User: How can a binder cover a mostly helical site that mixes greasy side chains and small alanines with polar and acidic groups? The target is the ribosomal processing cysteine protease Prp from Eubacteriales.

Target sequence: MTTVTFFKSDDIICGFEISGHSDYAEEGSDIVCAAISSAAYMTANTITEVLHINAQVTEDDGLMKVRMSPNDALKACDILSGLKLHLTALSEQYKNHIKVKFSEV

Starting minibinder, 70 residues: SNNISEKDRRLVLPVARAQAGLISFLKRKIKSSKDSKRLRAQLAHVYSSFLRLIKYLEEEDVEEFYAIIQ

A model of the two together, with the target as the first chain:
């Protein structure tokens, strides 16, 4: 099970976290994990390397987290909304592998 | 040996292609960066994931993706 958490502040997405299995727990789970992390890396790299936002990016085994200030989040709102749409659609195809949730910060 | 659904199989190819592009980008970025520790960690993760995914692909596709990585 991979959990995608979008962090919100006053209805503005200001970050996200990908957490869950980092190994071969289930047949096909490595494919789903790769699809999620590919989208997450594209989003994070767009924020830091294209938009030049100084976001807080943390990566550990089984965890990827991106946070930024509400003002910076306004500059990244389109790419963050795109990630939300993408991972929500993917989660509907993989309900037993992906959980998408929101957390107020 | 790789028993995955047709739904999963249709996902493998575009994801592996994106991973190959990301690996290529990270290799270039690391060469031009004085502080590359975080980029190297990202590269190691993506490359490991890529190696796991290409096991589901035809040899012709795998060869194409290694050419992208170069």
């Amino acid at each position: 099970m991979t959990t995608v958490t979008f962090f919100k502040s006053d209805d503005i997405i200001c970050g996200f976290e990908i957490s869950g299995h980092s190994d071969y727990a289930e047949e096909g789970s490595d494919i789903v994990c790769a699809a999620i992390s590919s989208a997450a890396y594209m989003t994070a790299n767009t924020i830091t390397e294209v938009l030049h936002i100084n976001a807080q990016v943390t990566e550990d085994d089984g965890l990827m987290k991106v946070r930024m200030s509400p003002n910076d989040a306004l500059k990244a709102c389109d790419i963050l909304s795109g990630l939300k749409l993408h991972l929500t659609a993917l989660s509907e195809q993989y309900k037993n592998h992906i959980k998408v949730k929101f957390s107020e910060v | 040996s790789n028993n995955i659904s047709e739904k999963d199989r249709r996902l493998v190819l575009p994801v592996a292609r994106a991973q190959a592009g990301l690996i290529s980008f990270l290799k270039r970025k690391i060469k031009s960066s004085k502080d590359s520790k975080r980029l190297r960690a990202q590269l190691a993760h993506v490359y490991s994931s890529f190696l796991r995914l290409i096991k589901y692909l035809e040899e012709e596709d795998v060869e194409e993706f290694y050419a992208i990585i170069q």

Advisor: It has to bury the nonpolar surface while leaving polar groups with partners or water. This binder approaches the site with two helices. Every structure and binding outcome here is computed rather than measured. Each round tests a change against the working design, the best so far.

User: Does A18L loosen the binder's hold on the target?

Advisor: No, the predicted hold becomes firmer. In helix 1, alanine only grazes target S38, whereas leucine rests against it, probably filling spare room. Binder L22 also gains contact with target S38, and binder F25 with target E49. A18L joins the working design.

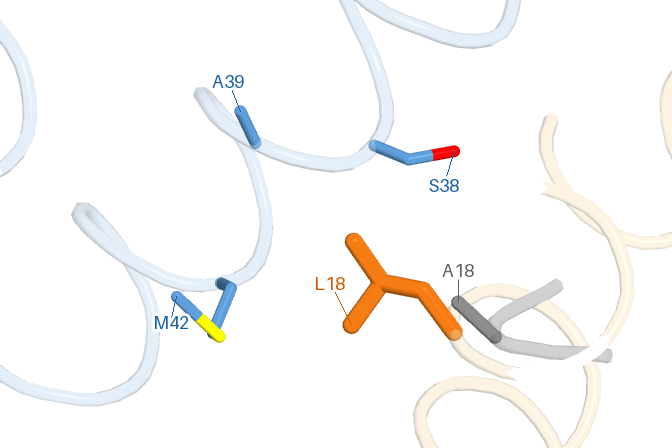
A18L beside target S38, A39 and M42, with the old side chain gray, the new one orange and target residues blue. These views use one predicted model apiece and draw its polar contacts as dashes; the text goes by what most predictions agree on, which may be fewer bonds.

User: Classify R38K as affinity-enhancing, affinity-reducing or neutral.

Advisor: Affinity-reducing, by prediction. In helix 2, arginine lies against target V57 and forms a salt bridge with target E59. Lysine keeps the charge but has no lasting contact, suggesting that arginine's reach and broad tip matter. R38 stays.

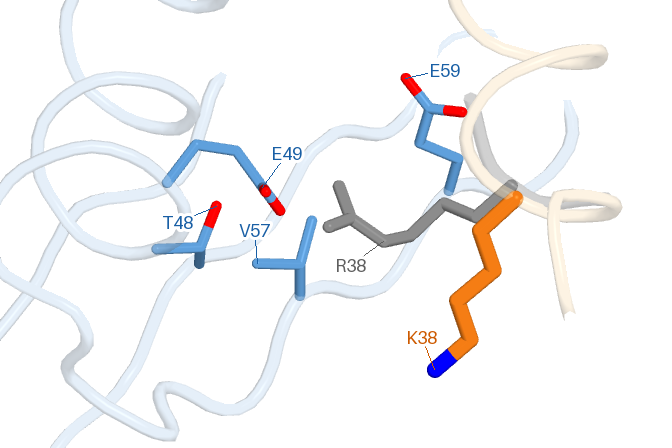
R38K with target T48, E49, V57 and E59.

User: Is F25R likely to hurt the interaction?

Advisor: Yes, it is predicted to hurt badly. The helix 1 ring covers target N45 and E49. Arginine could in principle pair with that acid, yet the variant has no reliable placement, so flat, nonpolar packing may matter more. F25 stays.

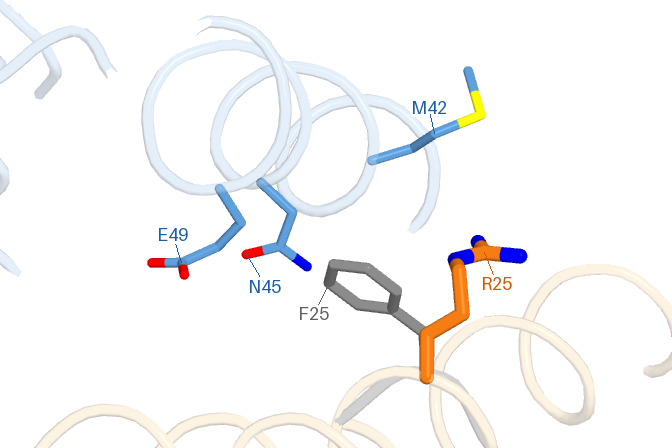
F25R laid onto the earlier design's pose, with target M42, N45 and E49.

User: Sort V12F: stronger binder, weaker binder or no change.

Advisor: A much weaker binder, as modelled. This helix 1 valine touches target I31, and with phenylalanine the binding geometry becomes uncertain. The ring is plausibly too bulky, and V12 remains.

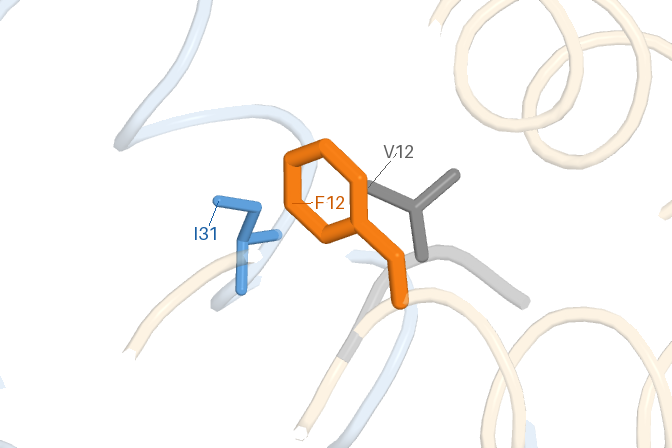
V12F beside target I31.

User: Any binding benefit from V15I?

Advisor: None, it is a predicted liability. Valine in helix 1 sits against target A34 and A35. Isoleucine yields no trustworthy arrangement, perhaps because even one extra carbon crowds this close approach. V15 stays.

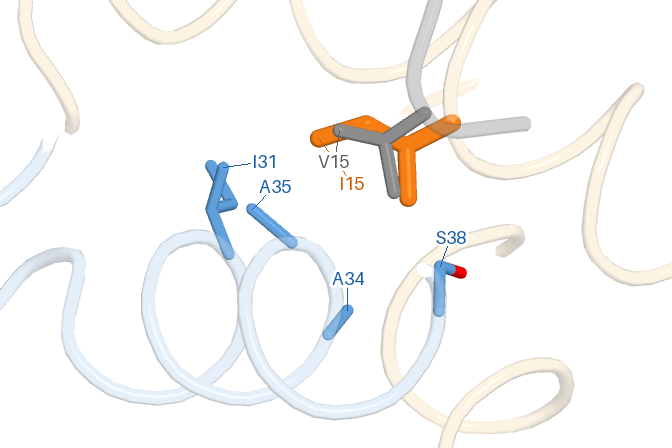
V15I with target I31, A34, A35 and S38.

User: Does L22M reduce the hold?

Advisor: Yes, the computed hold is reduced. Both side chains reach from helix 1 to target S38, Y41 and M42, and binder R52 and Y56 even gain contacts with target Y24 and D30, respectively. The contacts don't explain the loss, though ordering a flexible methionine may carry a cost. L22 stays.

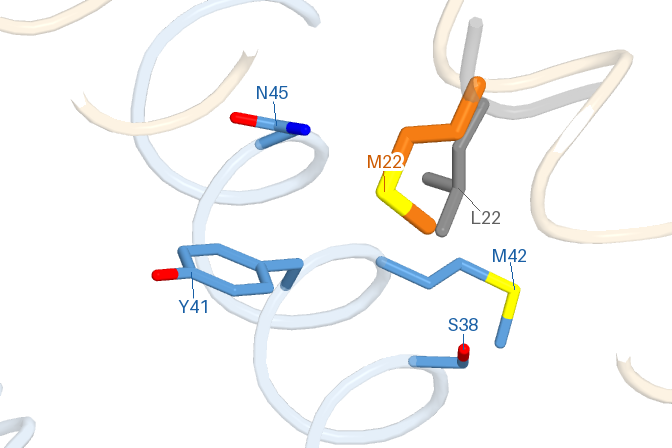
L22M with target S38, Y41, M42 and N45.

User: How would you classify the effect of L26F on affinity?

Advisor: About neutral, in the prediction. Leucine in helix 1 just brushes target N45. Phenylalanine makes fuller contact without a clear gain, so the working design keeps L26.

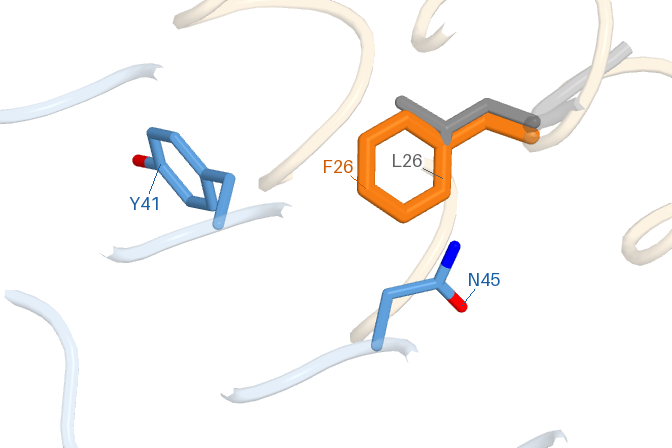
L26F near target Y41 and N45.

User: Is K7W likely to harm the interaction?

Advisor: Yes, severe harm is expected. This helix 1 lysine donates a hydrogen bond to the backbone of target Q93 and lies along target Y94. With tryptophan, the binder cannot be placed reliably. A rigid ring presumably cannot replace a slender chain with a polar tip. K7 remains.

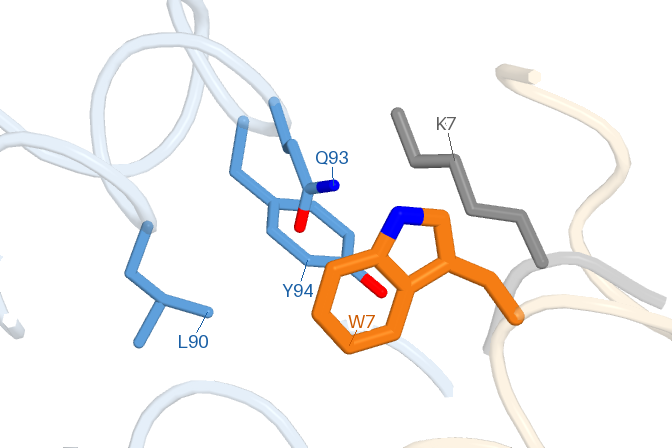
K7W with target L90, Q93 and Y94.

User: Which bin takes V15L: stronger, weaker or unchanged?

Advisor: Far weaker, by prediction. Valine's fit against target A34 and A35 gives way to an uncertain complex. Together with V15I, this suggests there is little room for a larger side chain. V15 stays.

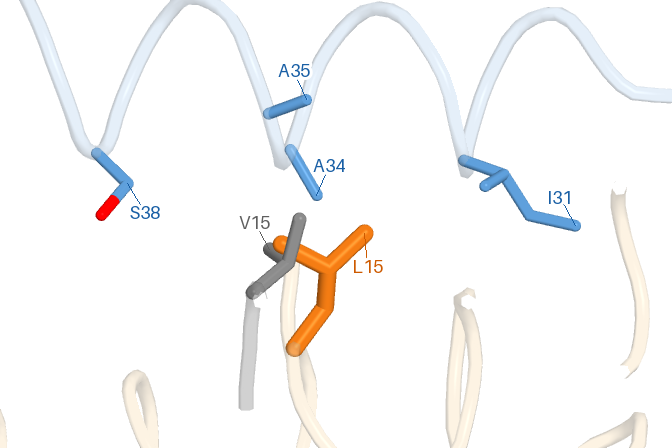
V15L with target I31, A34, A35 and S38.

User: Any benefit from H45E?

Advisor: Yes, a predicted benefit. Histidine in helix 2 both leans on target Y41 and hydrogen-bonds to it. Glutamate keeps only the hydrogen bond and brings a like charge near target E59, so the contacts don't account for the gain. H45E is carried forward.

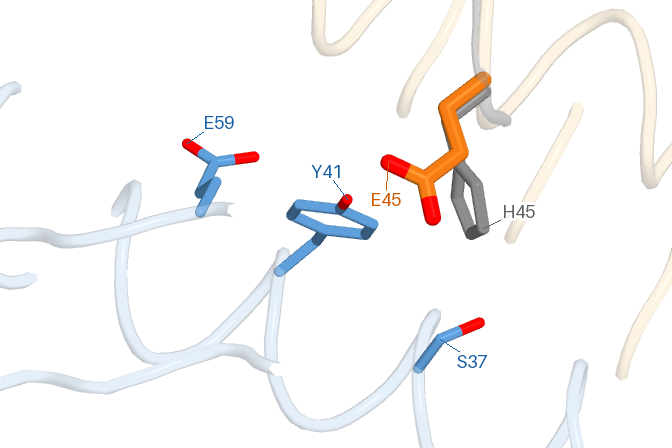
H45E with target S37, Y41 and E59.

User: Does F25N weaken the hold?

Advisor: Yes, the modelled hold drops sharply. Without the ring over target N45 and E49, no dependable complex emerges. Both a long and a short polar replacement fare badly, which points to a need for broad nonpolar surface. F25 stays.

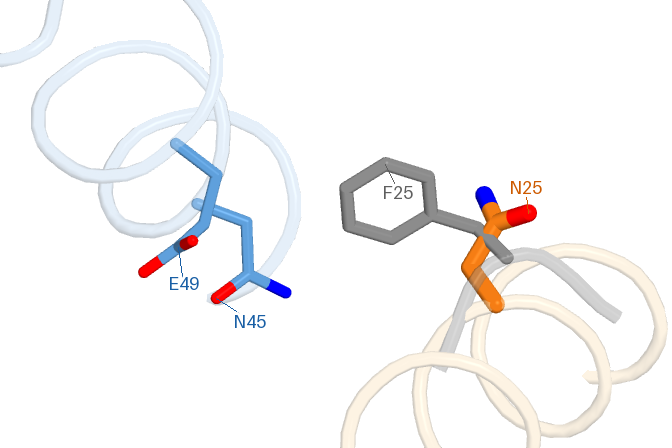
F25N beside target N45 and E49.

User: Is E45S affinity-enhancing, affinity-reducing or neutral?

Advisor: Affinity-reducing, as computed. Serine still hydrogen-bonds to target Y41 and removes the like charge near target E59, which leaves the loss unexplained. Histidine, glutamate and serine all make that bond, so its presence cannot distinguish them. E45 remains.

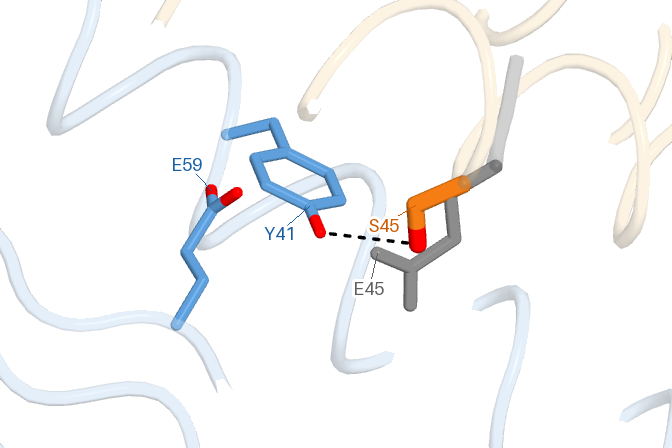
E45S beside target Y41 and E59.

User: Would L22A hurt the interaction?

Advisor: Yes, the predicted damage is large. Leucine spans target S38, Y41 and M42, whereas the alanine variant finds no convincing placement. A methyl group is probably too short to cover that patch. L22 stays.

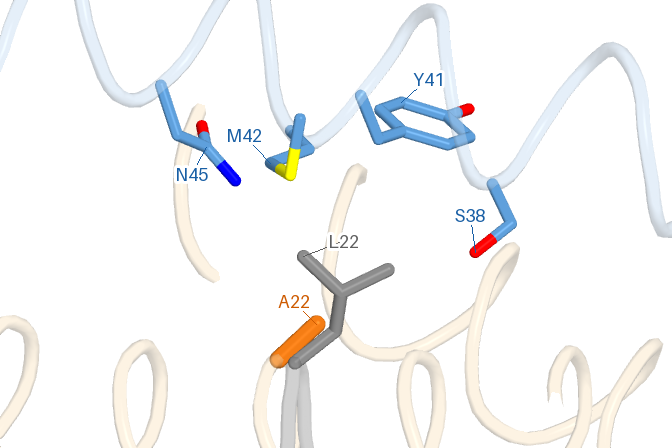
L22A with target S38, Y41, M42 and N45.

User: Sort R52N as stronger, weaker or unchanged.

Advisor: A stronger binder, as modelled. Arginine in helix 2 forms a salt bridge with target D30, while asparagine has no stable partner. Elsewhere, binder D8 gains a hydrogen bond to target Y24, and binder D8 and V15 meet target I31. Binder I4 and Y56 leave that isoleucine, and binder L53 leaves target A34. This resettling may outweigh the lost bridge. R52N is kept.

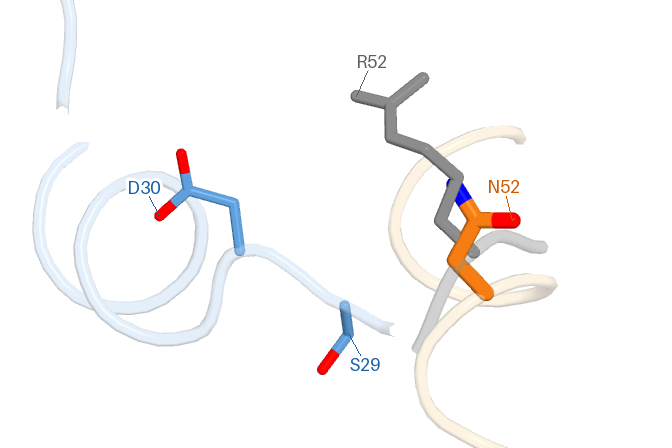
R52N near target S29 and D30.

User: Any binding benefit from L18F?

Advisor: None, it is a large predicted liability. Leucine rests on target S38, but phenylalanine makes no persistent contact. Binder D8 loses target Y24 and I31, although binder L11, L53 and Y56 gain contacts. Alanine seems too small here and phenylalanine too large. L18 stays.

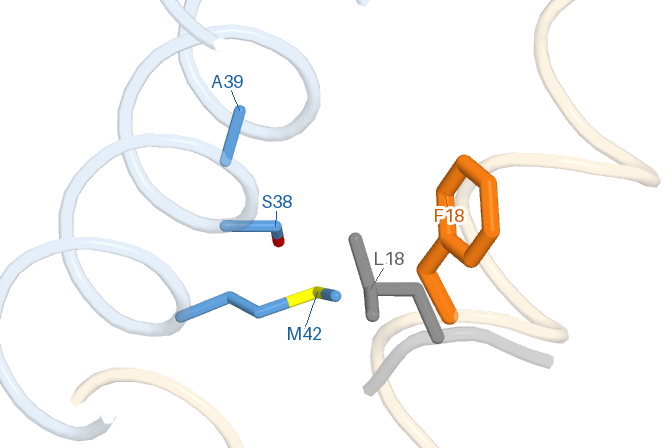
L18F with target S38, A39 and M42.

User: Does V15T reduce the hold?

Advisor: No, the predicted hold is about the same. Threonine touches target I31, A34 and A35 as valine does, and binder L11 picks up target A35. Threonine resembles valine in shape, so size appears to matter more than strict hydrophobicity. The working design keeps V15.

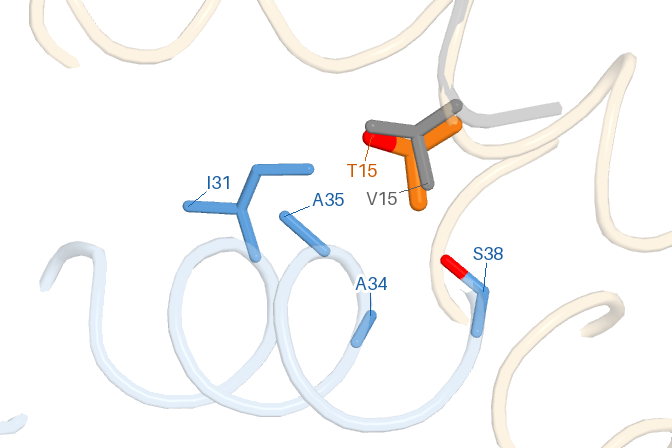
V15T with target I31, A34, A35 and S38.

User: Classify P14S by its effect on affinity.

Advisor: Affinity-enhancing, by prediction. Neither residue keeps contact with the target, but removing proline may let helix 1 adopt a better shape. Binder Q19 gains a hydrogen bond to target S38, and binder L11 and L53 reach target A35 and A34, respectively. Binder V15 loses target I31, and binder R38 loses target V57. P14S is carried forward.

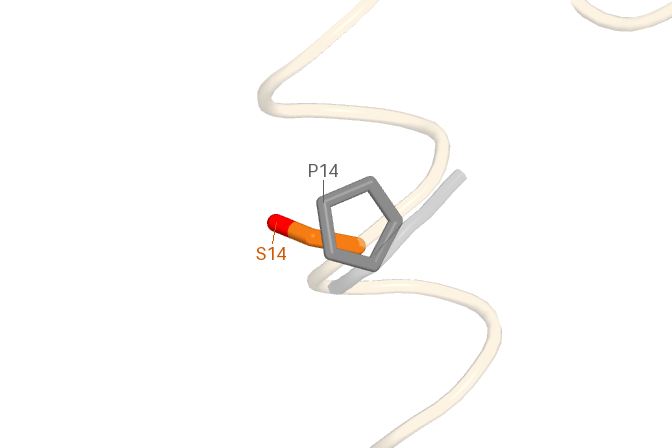
P14S, with no target residue close enough to be drawn.

User: Is L39F likely to hurt the interaction?

Advisor: No, it is predicted to help. Leucine in helix 2 has no lasting contact, whereas phenylalanine lies against target E49. Binder R38 moves its salt bridge from target E49 to E59, touches target V57 and hydrogen-bonds to target N45. The ring and this rearrangement may both contribute, although binder Q19 loses its bond to target S38 and binder L53 leaves target A34. L39F is kept.

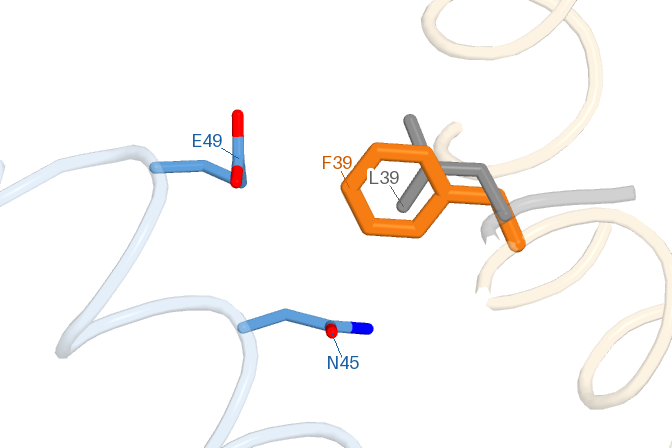
L39F beside target N45 and E49.

User: Which design is best overall?

Advisor: The one combining A18L, H45E, R52N, P14S and L39F. It is predicted to bind far better than the start, with a confidently modelled interface.

Final sequence: SNNISEKDRRLVLSVARLQAGLISFLKRKIKSSKDSKRFRAQLAEVYSSFLNLIKYLEEEDVEEFYAIIQ

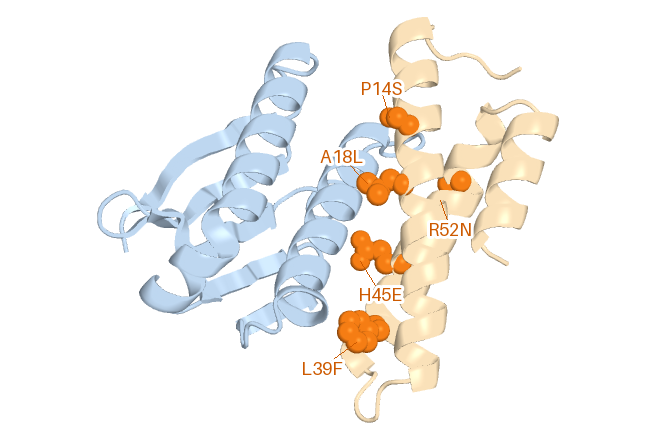
The final complex, with the target pale blue, the binder pale orange and side chains that differ from the start as orange spheres.

User: What does this target want from a binder?

Advisor: The predictions favor a carefully sized nonpolar face on helix 1. Binder L11 and V12 cover target I31, a valine-sized residue at 15 fits target A34 and A35, and leucines at 18 and 22 cover the patch around target S38. Binder F25 lays a ring over target N45 and E49. Polar contacts flank this face, from binder K7 and D8 to target Q93 and Y94, and from binder K29 to target E49.

On helix 2, they favor arginine at 38 for target E59, phenylalanine at 39 against target E49, and glutamate at 45 beside target Y41, which binder Q42 and V46 also touch. Serine is preferred to proline at binder position 14, and asparagine to arginine at 52. They argue against enlarging binder V12, V15 or L18, against tryptophan at 7, alanine or methionine at 22 and lysine at 38, and against polar replacements for F25.